Interviewer: The target is R-spondin 2, with this sequence: MPEEVLRDFTENGCRIENCDSCFSKDFCTKCKVGFYLHRGRCFDECPDGFAPLDESMECVEGCEVGHWSEWGTCSRNNRTCGFKWGLETRTRQIVKKPAKDTIPCPTIAESRRCKMAMRHCPGGN

The starting nanobody, numbered sequentially like the target, is: QVQLQESGGGLVQAGGSLRLSCAASERLSRIQSIGWFRQAPGREREFLAQIRFIADSTYYAESVKDRTTISRDNAKNTVYLEMNNLNADDTGIYFCAAFAPDSRNREVWNNYWGQGTQVTVSS

Predicted starting complex, target first:
């Protein structure tokens, strides 16, 4: 009985593309399989800034990161001298947290190989 | 079955504000979403705002987004609608609706509507 009433409403009053159930003719509440609900409509891919949540087939706030920092000092074994090669690292901050912990963020740290300016440490070896 | 009860309607002067409550008979964690709608005489039911509990997000109709806030109190199983800067076009019956599983068959999903609360904006 409740399912029949719901289906009659969605079949007769819901004309939203790829939508299974509507609150109204202009507002979808559940999309067909393979589509994600976003602002009362159904999409096969979520708009920019949003990420799919498979648990509910909805688009939710995605993760947004800021600009990269400058590259840090070339180092190895916590030293800035005493080696030919080291690693330099840059970071960036998360400026908008995702709606769920299960939504991945872009990488917030990266490293690259760099040539140290000083192969010998001052004052000794 | 989810039951919803609206309250907080009444007579409001133009330029004023309203704060409506939608009390649910079940924990909000068992509901996928609650939305607010309104209907003026002779017009179709109009979507205003929605809160989605699994997605943990809110969404507002463009026509009211600048003056409307939807919020919740999980301890009271209640969703609120606040709307500011009211005018005569805001007069109507305001309804809340839930999209939630049937208590007898949780694979079946239904819309559950409240009785509505009258809001009248005087000039």
């Amino acid at each position: 009985m409740p399912e029949e009433v719901l289906r009659d409403f969605t079949e007769n009053g819901c004309r939203i593309e790829n939508c299974d159930s509507c609150f109204s003719k202009d507002f979808c509440t559940k999309c067909k399989v393979g589509f994600y609900l976003h602002r009362g409509r159904c999409f096969d891919e979520c708009p920019d800034g949003f990420a799919p949540l498979d648990e509910s087939m909805e688009c939710v706030e995605g993760c947004e990161v800021g600009h990269w920092s400058e590259w840090g000092t070339c180092s190895r074994n916590n030293r800035t001298c005493g080696f030919k090669w080291g690693l330099e690292t840059r970071t960036r901050q998360i400026v908008k947290k995702p709606a769920k912990d299960t939504i991945p963020c872009p990488t917030i740290a990266e490293s690259r190989r760099c040539k140290m300016a000083m192969r010998h440490c001052p004052g000794g070896n | 079955q989810v039951q919803l009860q609206e309250s907080g309607g009444g007579l409001v002067q133009a330029g004023g504000s309203l704060r409506l409550s939608c009390a649910a008979s079940e924990r909000l964690s068992r509901i996928q979403s609650i939305g607010w709608f309104r209907q003026a005489p002779g017009r179709e039911r109009e979507f205003l705002a929605q809160i989605r509990f699994i997605a943990d997000s809110t969404y507002y109709a463009e026509s009211v987004k600048d003056r409307t806030t939807i919020s919740r109190d999980n301890a009271k199983n209640t969703v609120y609608l606040e709307m500011n800067n009211l005018n005569a076009d805001d007069t109507g019956i305001y309804f809340c609706a839930a999209f939630a599983p049937d208590s007898r068959n949780r694979e079946v999903w239904n819309n559950y509507w409240g009785q509505g609360t009258q809001v009248t904006v005087s000039s």

Where do they meet?

Designer: Target F23 lies against binder F37, A97, F99, N111 and W113, and target F27 against binder F47 and Q50. Salt bridges join binder E44 to target K25, and binder R52 to target E58. All structures and binding effects here come from prediction, not laboratory measurement.

Interviewer: The first step mutates the binder with R52E in CDR2 and V108A in CDR3. What happens?

Designer: Predicted affinity decreases. Besides its salt bridge, R52 hydrogen-bonds to the target's C59 backbone, while V108 has no lasting contact. The variant has no reliable pose, plausibly because glutamate repels target E58. The start remains the running best.

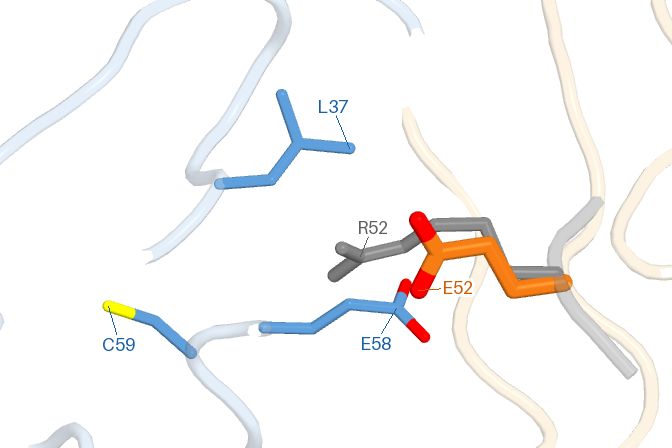
R52E is overlaid on the earlier pose near target L37, E58 and C59, with the old side chain gray, the new orange and target residues blue. Only one of the repeated predictions is pictured each time, with dashes for its possible hydrogen bonds; some don't hold up in repeat predictions, and the text doesn't count them.

Interviewer: What about F99Y and N111V, both in CDR3?

Designer: The modelled interface improves, making this the running best. Y99 keeps phenylalanine's packing on target F23, T29 and K30 and adds a hydrogen bond to S21, as its hydroxyl allows. V111 gives up asparagine's bond to the target's C22 backbone but stays against F23, a suitably nonpolar neighbor. Either mutation could be responsible.

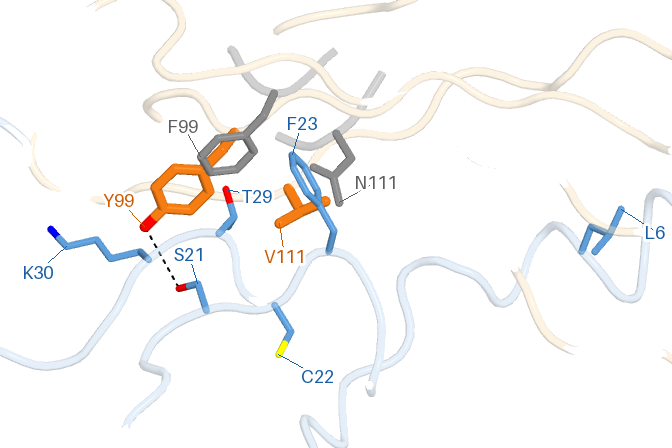
F99Y and N111V are shown with target S21, C22, F23, T29 and K30.

Interviewer: And Q32Y and G35N in CDR1, with W109Y in CDR3?

Designer: Predicted affinity increases greatly, and all three carry forward. The pose shifts. Q32 only grazed the target, but Y32 packs on target S56 and hydrogen-bonds to the E55 backbone. W109 had no stable contact, whereas Y109 lies against target E55, S56 and M57, bonds to the D54 and E55 backbone, and reaches K30 through its own backbone. Position 35 stays marginal. Tyrosine's ring and hydroxyl seem suited to this target loop, though the credit cannot be divided.

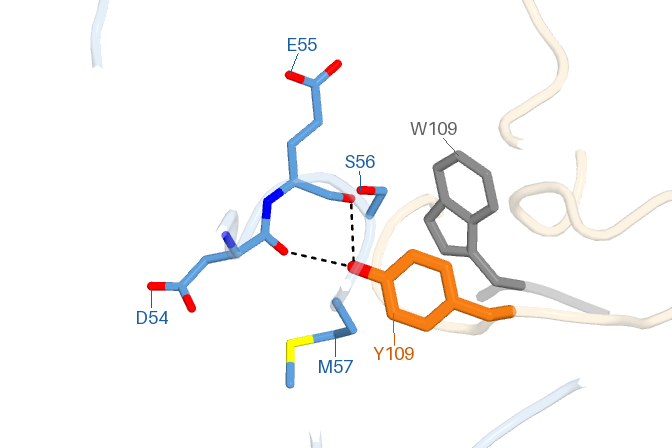
W109Y is shown in the new pose beside target D54, E55, S56 and M57.

Interviewer: How do R52S and Y99V compare?

Designer: That variant is predicted to bind far worse, and cannot be placed reliably. In the running best, Y99 now rests on target K30, L37 and E58 and bonds to the S56 backbone. Valine is probably too short for that, and serine cannot replace R52's salt bridge.

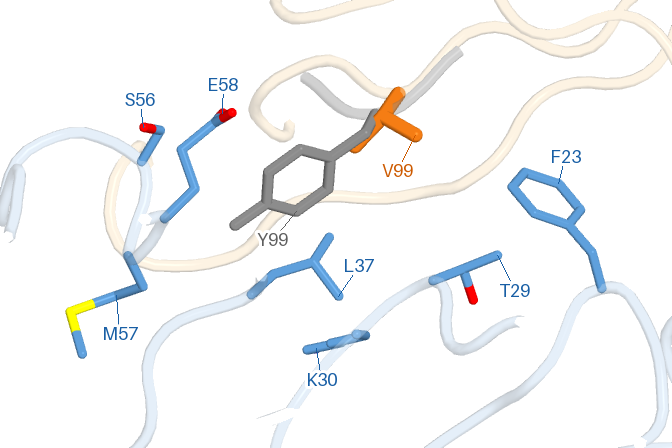
Y99V is shown with target K30, L37, S56 and E58.

Interviewer: Suppose CDR3 takes Y99L and N110E?

Designer: The modelled interface deteriorates. L99 keeps target K30 but loses L37, E58 and the bond to S56. N110 only brushed target K30, and E110 finds no steady partner despite its complementary charge. Hydrophobicity alone seems insufficient at 99.

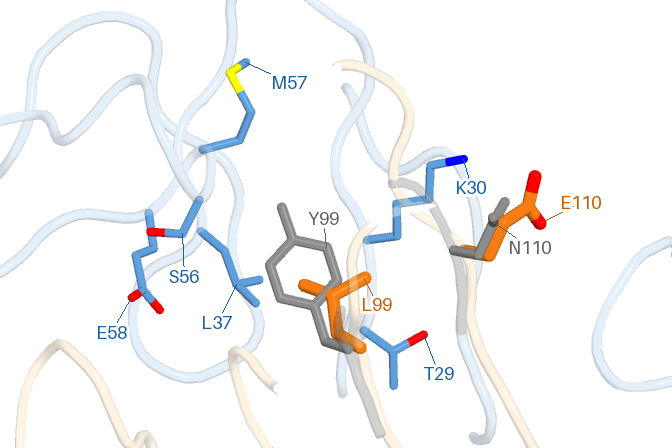
Y99L and N110E are shown with target K30, L37, S56 and E58.

Interviewer: What do I54H and Y59Q do in CDR2?

Designer: They are expected to hurt badly, leaving no trustworthy pose. Binder I54 packs on target L53 and K100, and binder Y59 on target F27 and R39. More polar replacements may fit those nonpolar surfaces poorly, including the lysine and arginine stems.

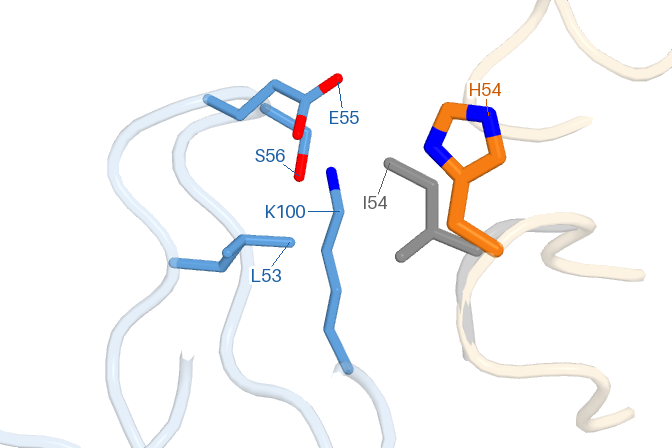
I54H is overlaid on the earlier pose near target L53, E55, S56 and K100.

Interviewer: And R52E paired with Y109F?

Designer: Predicted affinity decreases sharply, with no dependable pose. The charge facing target E58 is reversed, and phenylalanine lacks the hydroxyl that presumably bonds to the target's D54 and E55 backbone. Either could be costly.

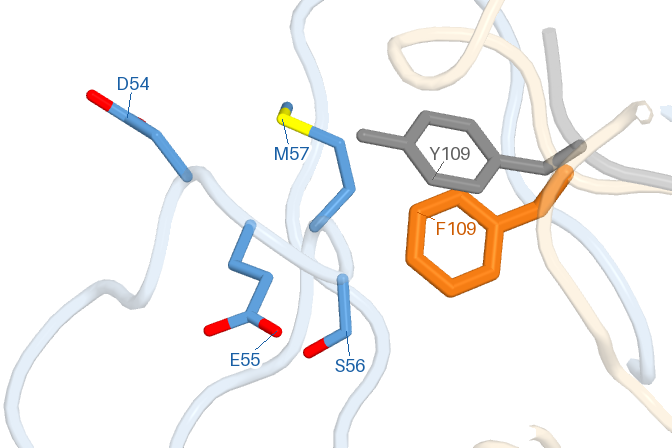
Y109F is overlaid on the earlier pose beside target D54 through M57.

Interviewer: How about Y109D with N110L?

Designer: This is predicted to be strongly deleterious. Neither new residue holds a contact, so Y109's packing and hydrogen bonds vanish, and binder Y99 also loses target L37. Aspartate is short and probably unwelcome beside the target's acidic D54 and E55.

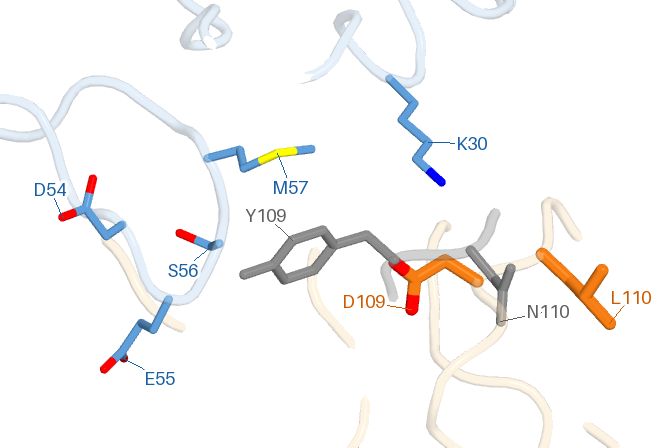
Y109D and N110L are shown with target K30 and D54 through M57.

Interviewer: The next step combines Y32Q, Y59R and V111L. What follows?

Designer: The design is predicted to bind much worse, and its placement is uncertain. It removes the ring lying on target S56, puts a positive charge where Y59 met target R39, and enlarges the valine now resting on target T29. Lost packing, repulsion or crowding could each contribute.

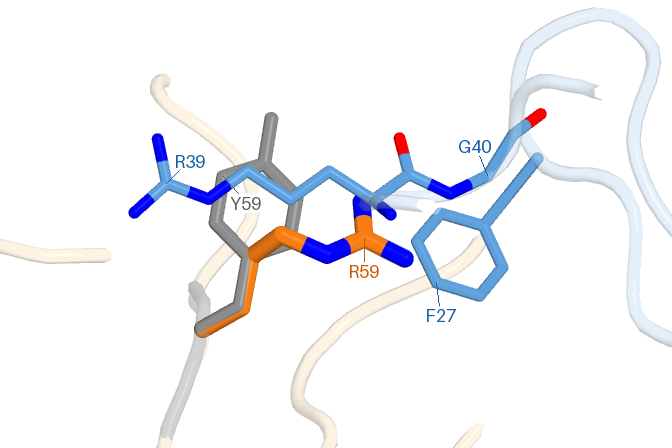
Y59R is overlaid on the earlier pose near target F27, R39 and G40.

Interviewer: What comes of S33I in CDR1 and P101R in CDR3?

Designer: The pair is predicted to be beneficial and becomes the running best. S33 scarcely reached target E58, while the larger, nonpolar I33 packs on both L37 and E58. P101 had no steady partner, but R101 hydrogen-bonds to the target's E55 backbone, where nearby acids may favor its charge. Binder Y32 gains packing on E55, although Y99 loses E58.

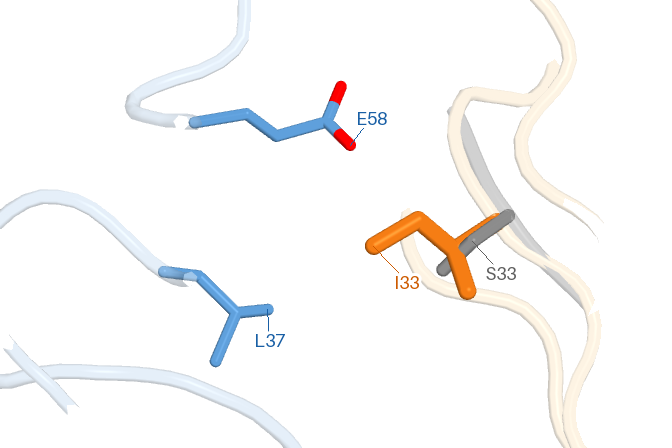
S33I is shown with target L37 and E58.

Interviewer: And Y32N with R101G?

Designer: The modelled interface deteriorates severely. Both positions lose their bonds to the target's E55 backbone, and Y32's packing goes too. The pose shifts, and binder I33 leaves target L37. The smaller residues apparently cannot reach the loop.

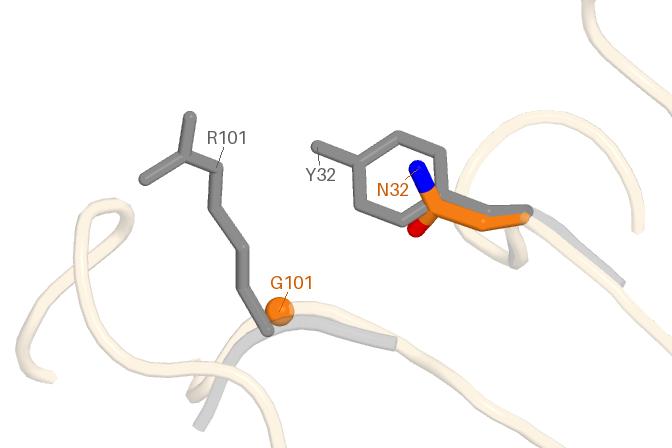
Y32N and R101G are shown with the old binder laid onto the new pose.

Interviewer: What about Y32K, N35G and V111N?

Designer: Predicted affinity decreases steeply as the pose shifts. K32 makes none of tyrosine's contacts, G35 remains marginal, and binder I33 leaves target L37 and E58. N111 trades valine's packing on target T29 and K30 for F23, and hydrogen-bonds to S21, T29 and the C22 backbone. Those bonds apparently do not offset the losses.

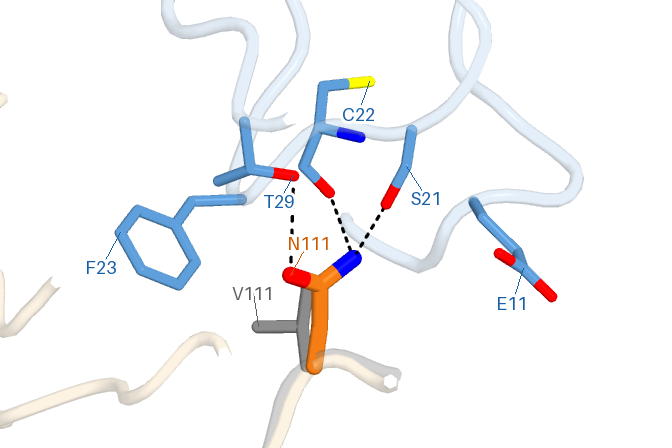
V111N is shown in the new pose with target S21, C22, F23 and T29.

Interviewer: How does Y32D fare with Y109F?

Designer: It is expected to hurt greatly, and no credible pose emerges. Both tyrosines bonded to the target's E55 backbone. Aspartate may be repelled there, and phenylalanine's side chain cannot donate such a bond.

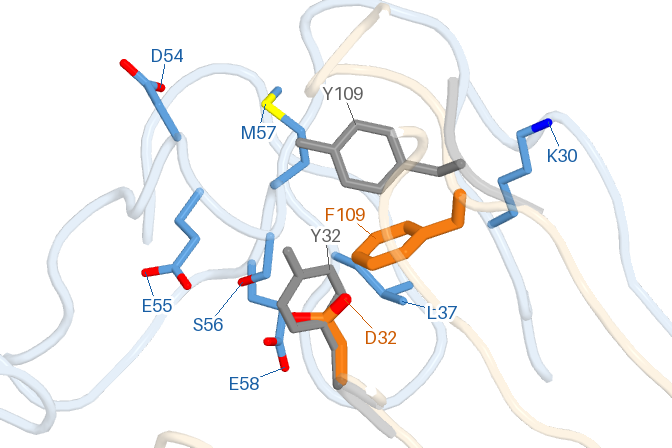
Y109F and Y32D are overlaid on the earlier pose near target K30, L37 and D54 through E58.

Interviewer: And R52S, Y99D and Y109W together?

Designer: The combination is predicted to be highly deleterious, with no settled pose. It removes the charge paired with target E58 and the ring on target K30 and L37. Tryptophan stays aromatic but may not reproduce Y109's bonding geometry.

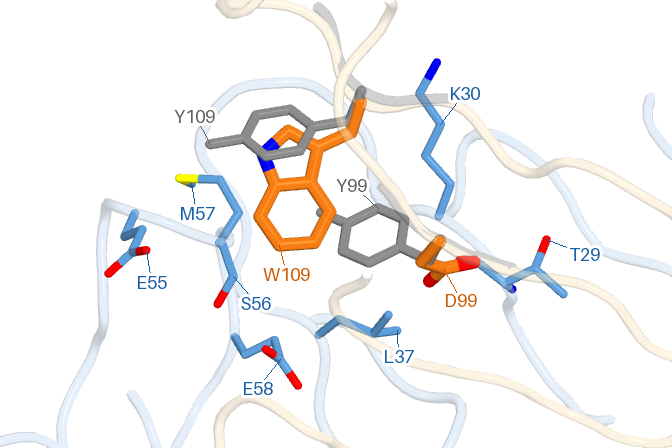
Y109W and Y99D are overlaid on the earlier pose near target K30, L37 and E55 through E58.

Interviewer: What about I33F with Y109D?

Designer: This is predicted to bind far worse and cannot be positioned confidently. Phenylalanine might crowd target L37 and E58, where isoleucine fits, but losing Y109's grip on the acidic loop could suffice.

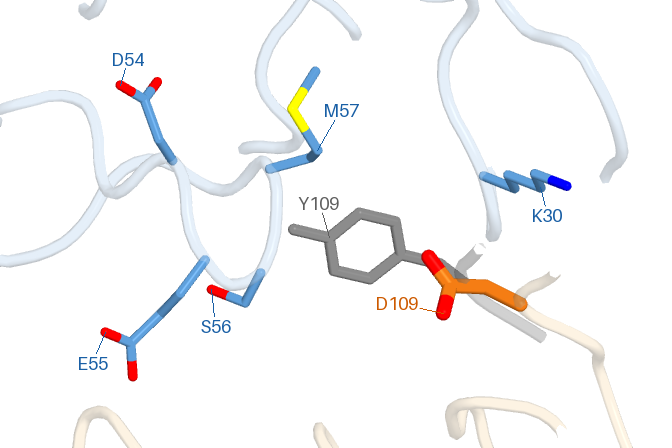
Y109D is shown with target K30 and D54 through M57.

Interviewer: Which design is best overall?

Designer: The one carrying Q32Y, S33I, G35N, F99Y, P101R, W109Y and N111V. It has a confidently modelled interface and is predicted to bind far better than the start. Its sequence is: QVQLQESGGGLVQAGGSLRLSCAASERLSRIYIINWFRQAPGREREFLAQIRFIADSTYYAESVKDRTTISRDNAKNTVYLEMNNLNADDTGIYFCAAYARDSRNREVYNVYWGQGTQVTVSS

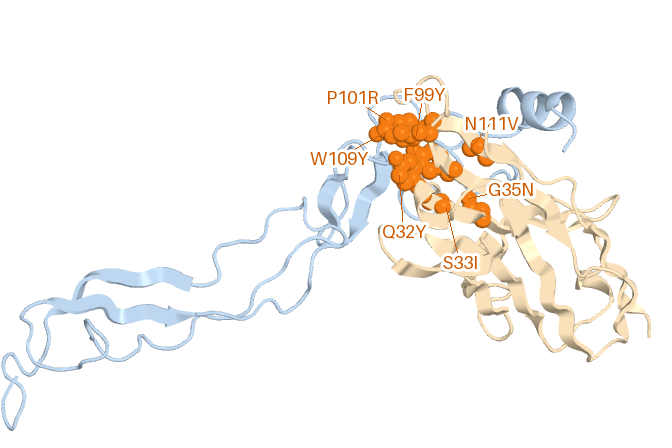
The final complex shows the target in pale blue and the binder in pale orange, with mutated side chains as orange spheres.

Interviewer: So what does this target want from a binder?

Designer: The predictions favor side chains that both pack on its D54 to M57 stretch and bond to that backbone: tyrosines at binder 32, 99 and 109, supported by R101. They favor arginine at 52 opposite target E58, branched nonpolar residues at 33, 54 and 111, and tyrosine at 59 against target F27 and R39. Framework F37, R45, F47, F95 and W113 cover the patch around target F23 and F27, while binder E44 pairs with target K25.

They disfavor acids facing target D54, E55 or E58, and replacing those tyrosines, even with other aromatics at 109. Since the mutations always come in groups, each individual preference remains an inference.